# A nanobody against a DUF4124 domain-containing protein

The surface this nanobody covers is built from helices and a neighboring stretch of strand, with charged side chains surrounding aromatic and aliphatic ones. It belongs to a DUF4124 domain-containing protein from Pseudomonadaceae. All structures and binding outcomes here are computed, and none has been tested experimentally.

Target: MRILLLLACCGLSLPLQAEIYRWVDANGQVHFGERPRPGAETVEVRPQVIERDQRMRDGEADMQRLYEVRTAEREQRNAQLAERRRQQNARCQQLQQRLADFQRRTYWYEEDAQGRQVEVSPARVREAEAAVRQQIAEQC

Starting nanobody: QVQLVESGGGLVQAEGSLRLSCLVSGDISNYPFMGWYRQAPGKQREFVARINYYFFLLYADSVRGRFTISKDNSKKTLYLQMGSLQPEDTAVYYCRLKTSNDYWGQGTQVTVSS

Structure prediction before any mutation:
Amino acid sequence: MRILLLLACCGLSLPLQAEIYRWVDANGQVHFGERPRPGAETVEVRPQVIERDQRMRDGEADMQRLYEVRTAEREQRNAQLAERRRQQNARCQQLQQRLADFQRRTYWYEEDAQGRQVEVSPARVREAEAAVRQQIAEQC
Amino acid sequence: QVQLVESGGGLVQAEGSLRLSCLVSGDISNYPFMGWYRQAPGKQREFVARINYYFFLLYADSVRGRFTISKDNSKKTLYLQMGSLQPEDTAVYYCRLKTSNDYWGQGTQVTVSS
């Protein structure tokens, strides 16, 4: 298996050596390319091409790693925002269900501090309904 | 496991105001009991105020008209607005959340000077 890989390399074409040009675009960004352009400057290529190729491969890997980190951070932020929205919608639905209960029920009872069931006065019912409406307005 | 953290206590002159906050580590939308208690030195812990699931408010007679309980579900916070404070309101104030489990905060000191 290892010997077959060496035989597959015998057909490689040598790439053309082209001059590298450096220029600055209208946004102030520096670019490099193989085609001559007005205002572009030639970049000298040294005989130690292996060392230059290493720096270019390292720079490409760095840019890809940065892109992957930023993508992961955006996806994590989006997932957190989606979870917050889902929780807010659930709270809003619960508040709306409580408001519907006030519209459906006429008589209300609660447990007092001594554990006794007592009727809630109409004034206290109206106050509680108003508090629910305010929470809906603020969170929904 | 639910944790409660009270804040907003301090020293205030008589007739002054304070707002206590109780931050809860979890959702507070569905508790049937959320309330405040207080304990003065040498006395038993006593009920102050409660808000329930339907926002029905209950107050001890000694604080009715001066204190207001409220909650904000989105901030996971229970509040106690204390107005017209008197020296007899001096106590450690505790937040309580009750379901099948009974959760208490560590308390915040309120001191009302004459």
């Amino acid at each position: 298996m290892r010997i077959l890989l060496l035989l597959a390399c015998c057909g490689l074409s040598l790439p053309l050596q082209a001059e590298i040009y450096r220029w600055v675009d209208a946004n102030g960004q520096v670019h490099f390319g193989e085609r001559p352009r007005p205002g572009a400057e030639t970049v000298e290529v040294r005989p130690q091409v292996i060392e230059r190729d290493q720096r270019m491969r390292d720079g490409e890997a760095d840019m890809q790693r940065l892109y992957e980190v930023r993508t992961a951070e955006r996806e994590q932020r989006n997932a957190q925002l989606a979870e917050r929205r889902r929780q807010q919608n659930a709270r809003c639905q619960q508040l709306q269900q409580r408001l519907a209960d006030f519209q459906r029920r006429t008589y209300w009872y609660e447990e007092d501090a001594q554990g006794r069931q007592v009727e809630v006065s109409p004034a206290r019912v109206r106050e509680a309904e108003a508090a629910v409406r305010q929470q809906i307005a603020e969170q929904c | 496991q639910v944790q409660l953290v009270e804040s907003g206590g301090g020293l205030v002159q008589a007739e002054g105001s304070l707002r206590l906050s109780c931050l809860v580590s979890g959702d507070i939308s569905n508790y049937p009991f959320m309330g405040w208690y207080r304990q003065a030195p040498g006395k038993q812990r006593e009920f102050v105020a409660r808000i329930n699931y339907y926002f029905f408010l209950l107050y001890a007679d000694s604080v009715r008209g001066r204190f207001t309980i409220s909650k904000d579900n989105s901030k996971k916070t229970l509040y106690l607005q204390m107005g017209s404070l008197q020296p007899e309101d001096t106590a450690v104030y505790y937040c309580r959340l009750k379901t099948s489990n009974d959760y208490w905060g560590q308390g915040t000191q309120v001191t009302v000077s004459s």

Numbering is sequential along each chain, not by an antibody scheme. Every mutation is in the binder, and each mutant is compared with the working design, the best so far.

## 1. Y53D and L58M

In CDR2, Y53 packs against and hydrogen-bonds to target R98, while L58 rests on target D112. Is this mutant predicted to be at least as good as the starting design?

Yes, it surpasses it and becomes the working design. D53 forms a salt bridge with R98, and M58 stays on D112. The charge pairing plausibly outweighs a few contacts lost elsewhere, though neither mutation is tested alone.

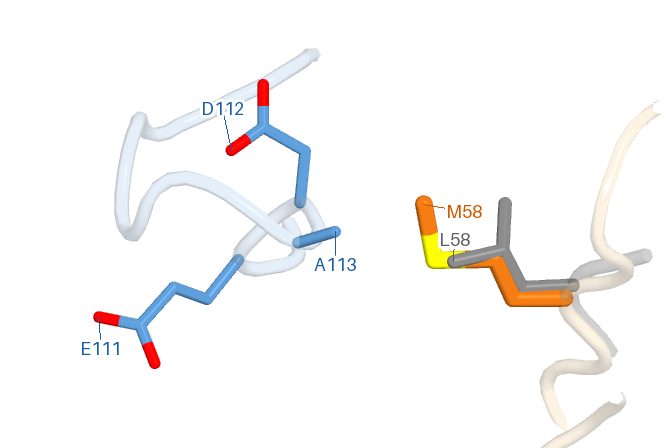
L58M beside target E111, D112 and A113, with the old side chain gray, the new one orange and target residues blue. Here and below, any dashes link polar atoms that lie close in one sampled model; some don't hold up in repeat predictions, and the text doesn't count them.

## 2. P32K, F56I and L57I

P32 in CDR1 makes no steady contact. F56 lies against target F102, W108, V120, V125 and A128, and L57's backbone hydrogen-bonds to target R124. Could these mutations tighten the predicted hold?

Yes, and all three are carried forward. I56 touches just W108 and V120, I57 keeps the backbone bond, and K32 finds no steady partner. Binder S74 gains a hydrogen bond to target Q139, but the contacts do not clearly explain the improvement.

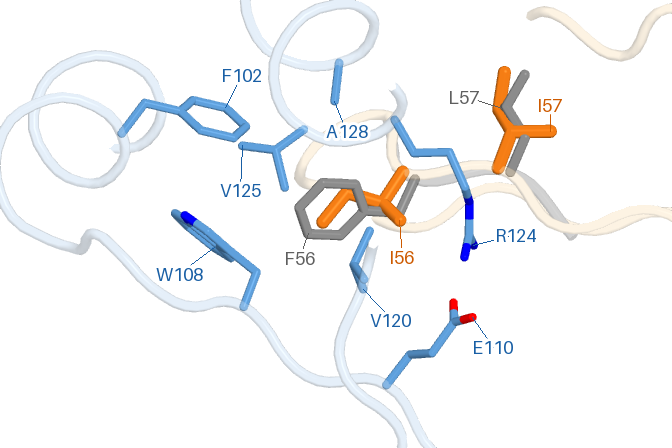
F56I and L57I near target F102, W108, V120 and R124.

## 3. D53R, F55N and I57W

D53 pairs with target R98, F55 covers target A128, A131, V132 and Q135, and I57 bonds to target R124. Does this mutant strengthen modeled binding?

No, it is far weaker, with no reliable placement on the target. Arginine would confront R98 with a like charge, and asparagine would leave a largely nonpolar patch poorly covered. Either, or the bulky tryptophan, could be responsible.

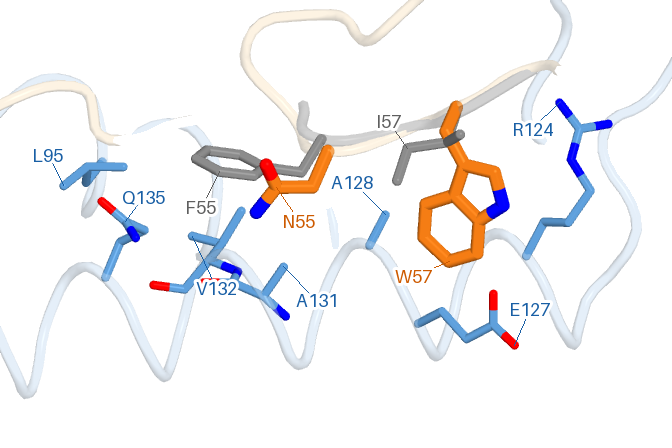
F55N and I57W laid onto the earlier pose, near target R124, A131, V132 and Q135.

## 4. Y54W and I56N

Y54 nestles among target R98, D101, F102 and W108, hydrogen-bonding to D101. I56 touches target W108 and V120. Is this mutant predicted to be the better binder?

No, it is predicted to be much worse, and it sits differently. W54 meets R98, F102 and V132, while N56 touches E110. Neither reaches W108, and the D101 bond is gone, suggesting that both the tyrosine hydroxyl and nonpolar cover may matter.

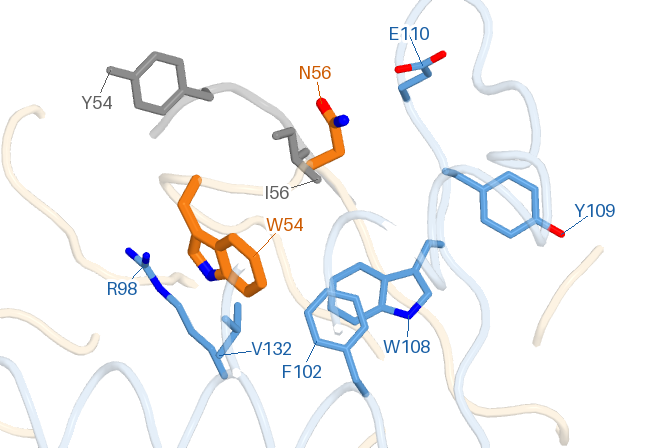
Y54W and I56N near target R98, F102, W108 and E110, with the old binder laid onto the new pose.

## 5. F33S and F55Y

F33 in CDR1 has no steady partner, while F55 lies along the target helix from A128 to Q135. Is the predicted effect on affinity enhancing, reducing or neutral?

Enhancing, so this becomes the working design. Y55 keeps A131, V132 and Q135, and its hydroxyl may suit the patch's polar edge. S33 makes no steady contact.

Elsewhere, binder S29 gains a backbone bond to target Q94 and F47 reaches target A113, although bonds to Q139 disappear and K32 nears the like-charged R98. The gain may reflect this resettling.

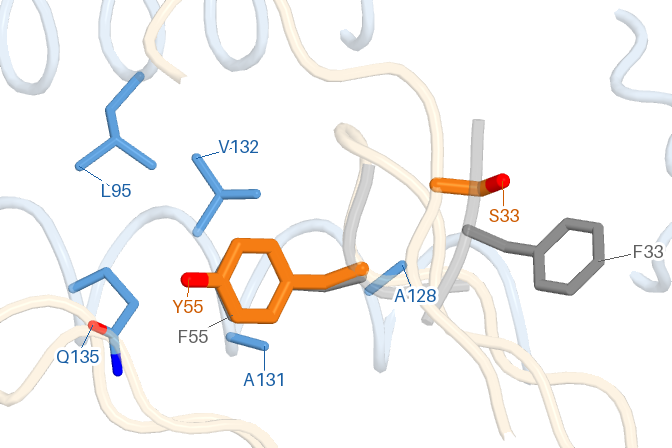
F55Y and F33S, with target A131, V132 and Q135.

## 6. R50K, Y54G and M58E

R50 forms a salt bridge with target E110 and hydrogen-bonds to the E111 backbone. Y54 sits against target F102 and W108, and M58 against target E110 and D112. Is this mutant expected to at least match the working design?

No, it falls far short, and no convincing complex emerges. Glycine removes a well-packed ring, and glutamate brings negative charge to an acidic strand, both plausible penalties.

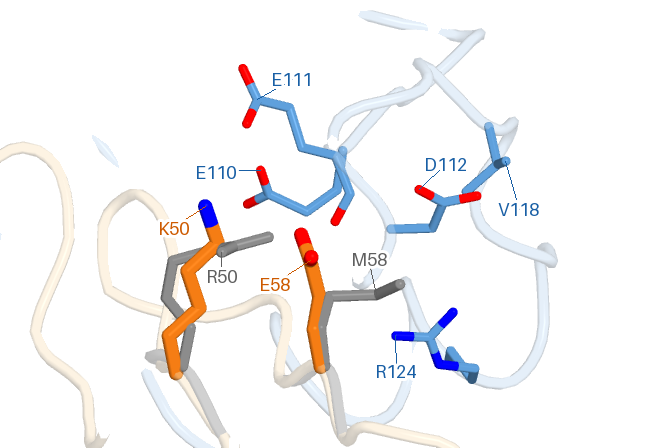
M58E and R50K laid onto the earlier pose, near target E110, E111 and D112.

## 7. M34E and S100G

Neither M34 in CDR1 nor S100 in CDR3 steadily touches the target. Could these mutations give a tighter modeled hold?

No, the hold stays similar, and the working design is unchanged. Both new residues also stay clear of the target, which probably explains the indifference, although binder S29 loses its bond to target Q94.

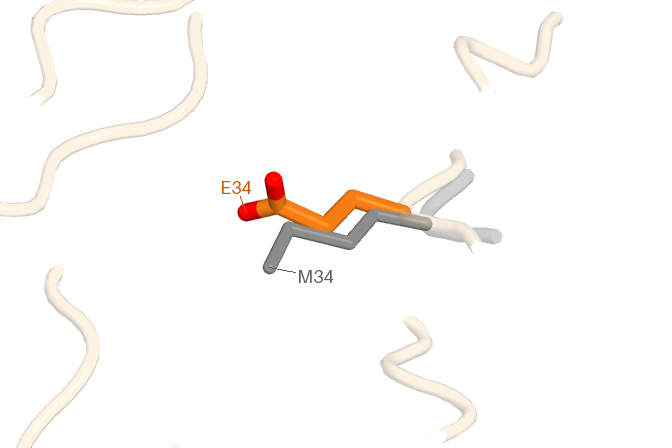
M34E, with no target residue close enough to draw.

## 8. R50K, Y54D and M58E

R50 and M58 meet the target's acidic strand, and Y54 hydrogen-bonds to target D101. Does this combination strengthen predicted binding?

No, it weakens it greatly, leaving the placement uncertain. Aspartate at 54 could in principle pair with R98, but it would also face D101 and lacks a ring for F102 and W108. E58 again risks repulsion.

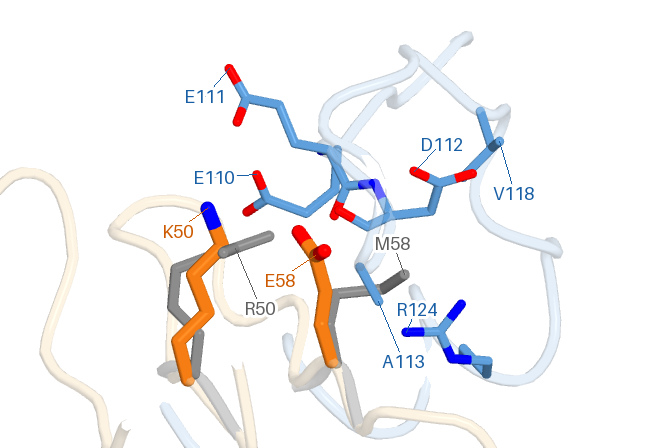
M58E and R50K laid onto the earlier pose, beside target E110, D112 and R124.

## 9. Y31E and Y54R

Y31 in CDR1 only grazes target Q94, whereas Y54 packs against four target residues. Is this mutant predicted to bind better?

No, far worse, with no dependable binding geometry. Losing Y54 is the likelier cause, since Y31 touches so little. Arginine might complement D101 but would lie near the target's R98 and R105.

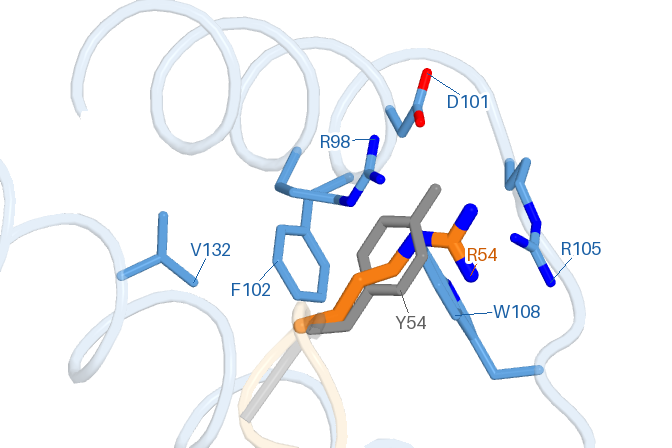
Y54R laid onto the earlier pose, among target R98, D101, F102, R105 and W108.

## 10. N30R, K32I and Y55N

N30 brushes target Q94, K32 lies near target R98, and Y55 covers target A131, V132 and Q135. Should this mutant raise, lower or preserve computed affinity?

It lowers it sharply, and no trustworthy complex forms. Any relief from removing K32's charge is apparently outweighed. As in mutant 3, asparagine replaces the ring at 55, making it a suspect, though R30 also adds positive charge near a basic helix.

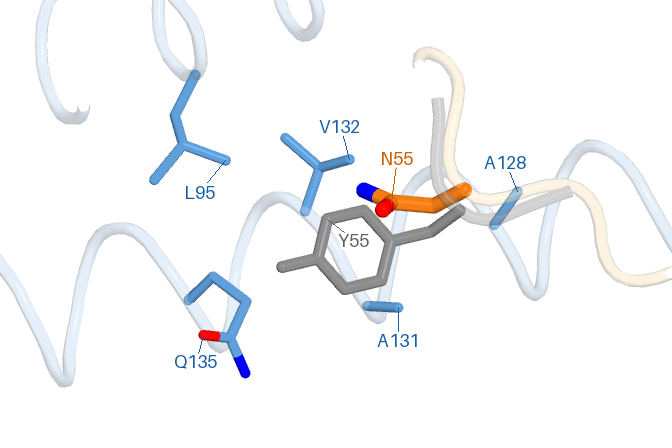
Y55N laid onto the earlier pose, near target A131, V132 and Q135.

## 11. D27Y and R50K

D27 in CDR1 has no steady contact, and R50 binds target E110 and the E111 backbone. Is this mutant predicted to do at least as well as the working design?

Yes, it roughly matches it, without replacing it. K50 preserves both interactions, and Y27 touches target Q87. Lysine thus seems adequate at 50, which points to positions 54 and 58 in mutants 6 and 8.

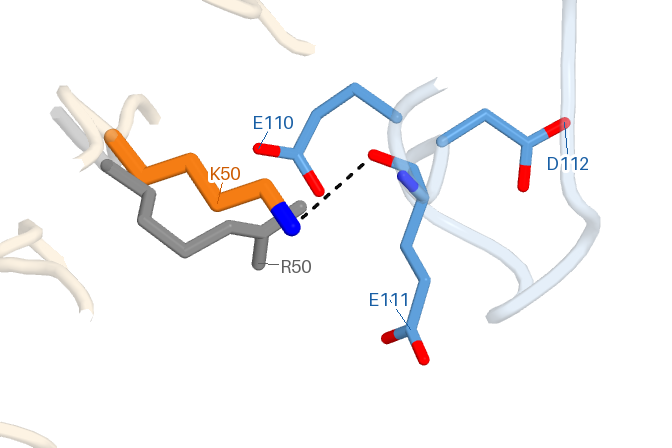
R50K beside target E110, E111 and D112.

## 12. S33Y, D53Y and Y55L

S33 makes no steady contact, D53 pairs with target R98, and Y55 spans target A131, V132 and Q135. Could these mutations tighten the computed hold?

No, it becomes much looser. Y53 touches R98 without a salt bridge, L55 keeps A131 and V132 but misses Q135, and Y33 finds no partner. Lost charge pairing and shorter reach probably contribute.

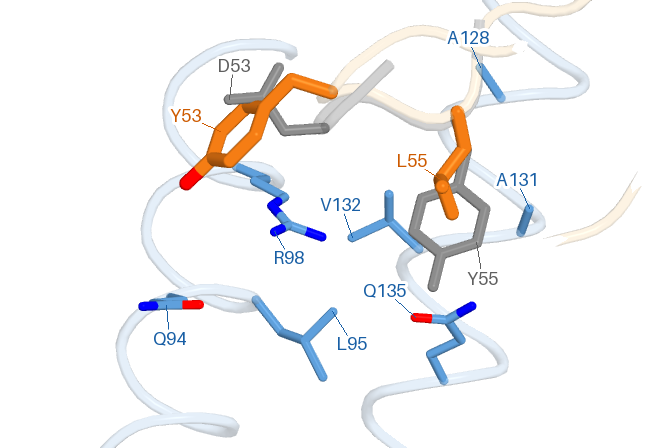
Y55L and D53Y near target R98, A131, V132 and Q135.

## 13. Y55G and M58L

Y55 rests on the target helix around V132, and M58 on target E110 and D112. Does this pair strengthen modeled binding?

No, it is far weaker, and the binder's position is unresolved. Stripping away the ring is the more drastic change, although leucine at 58 may share responsibility.

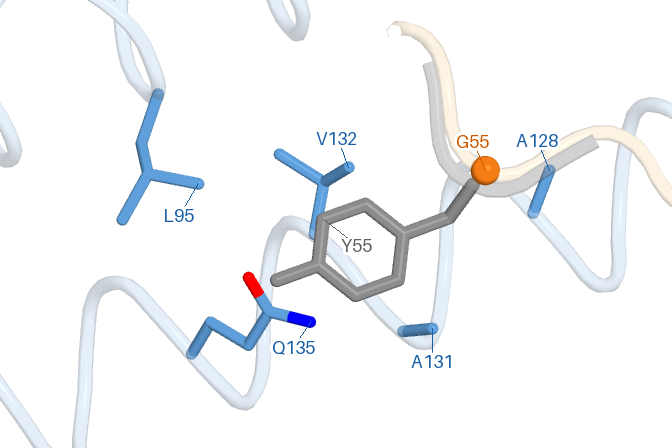
Y55G near target A131, V132 and Q135.

## 14. N52A, Y54W and I57M

N52 hydrogen-bonds to target E110, Y54 to target D101, and I57's backbone to target R124. Is this mutant predicted to be the better binder?

No, it is much worse, with no credible docking. Methionine could keep a backbone bond, but alanine cannot replace N52's polar side chain. Tryptophan at 54 accompanies a large loss again, hinting that aromatic character alone is insufficient.

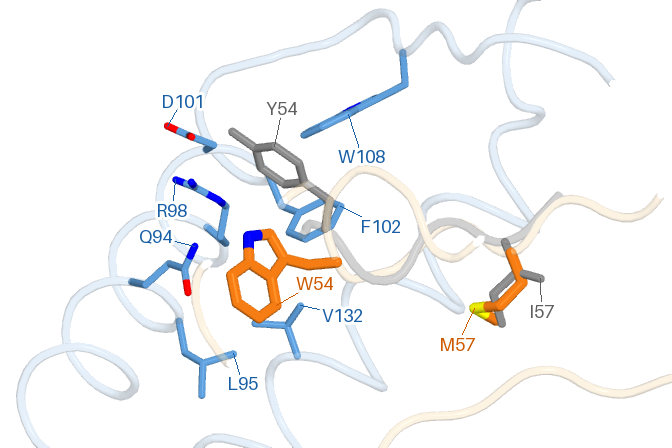
I57M and Y54W laid onto the earlier pose, with target R98, D101, F102 and W108.

## 15. D53Y and M58L

These mutations restore the starting residues where D53 pairs with target R98 and M58 touches target E110 and D112. Is the predicted effect on affinity enhancing, reducing or neutral?

Strongly reducing. Y53 trades the salt bridge for a hydrogen bond, and L58 touches only D112. This supports the value of D53 and M58 together, without separating their contributions.

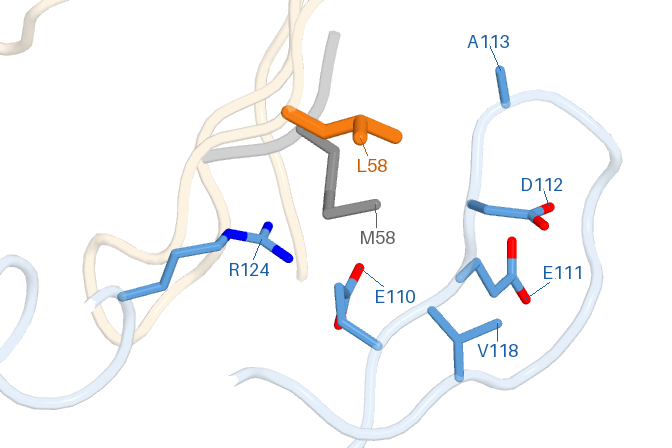
M58L near target E110, E111 and D112.

## The resulting design

Mutant 5 is the best overall, carrying P32K, F33S, Y53D, F55Y, F56I, L57I and L58M. It is predicted to bind far better than the start, with moderate confidence in its interface.

Final nanobody: QVQLVESGGGLVQAEGSLRLSCLVSGDISNYKSMGWYRQAPGKQREFVARINDYYIIMYADSVRGRFTISKDNSKKTLYLQMGSLQPEDTAVYYCRLKTSNDYWGQGTQVTVSS

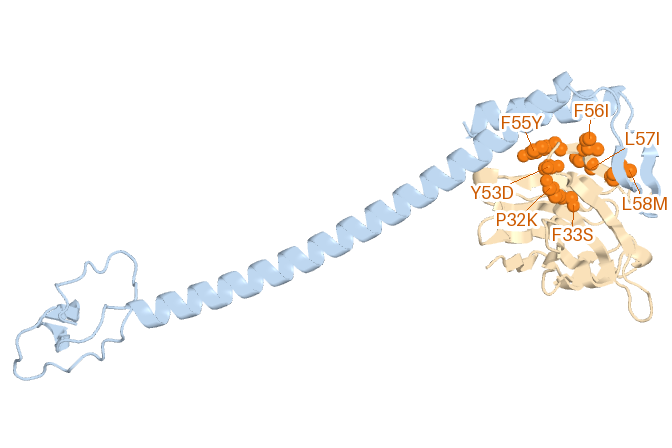
The final complex, with the target pale blue, the binder pale orange and side chains that differ from the start as orange spheres.

## What this target wants

The predictions favor an interface carried by CDR2. Against the target's helices, they favor an acidic residue at binder position 53 for R98, tyrosine at 54 to pack on F102 and W108 while bonding to D101, and an aromatic ring at 55 across A131, V132 and Q135. Isoleucine at 56 suits W108 and V120, while 57 offers its backbone to R124. Along the acidic strand, they favor arginine or lysine at 50, a hydrogen-bonding residue at 52 and methionine at 58.

They disfavor replacing Y54, shrinking the ring at 55, removing the negative charge at 53 or adding one at 58. Each warning is an inference from mutations made in combination.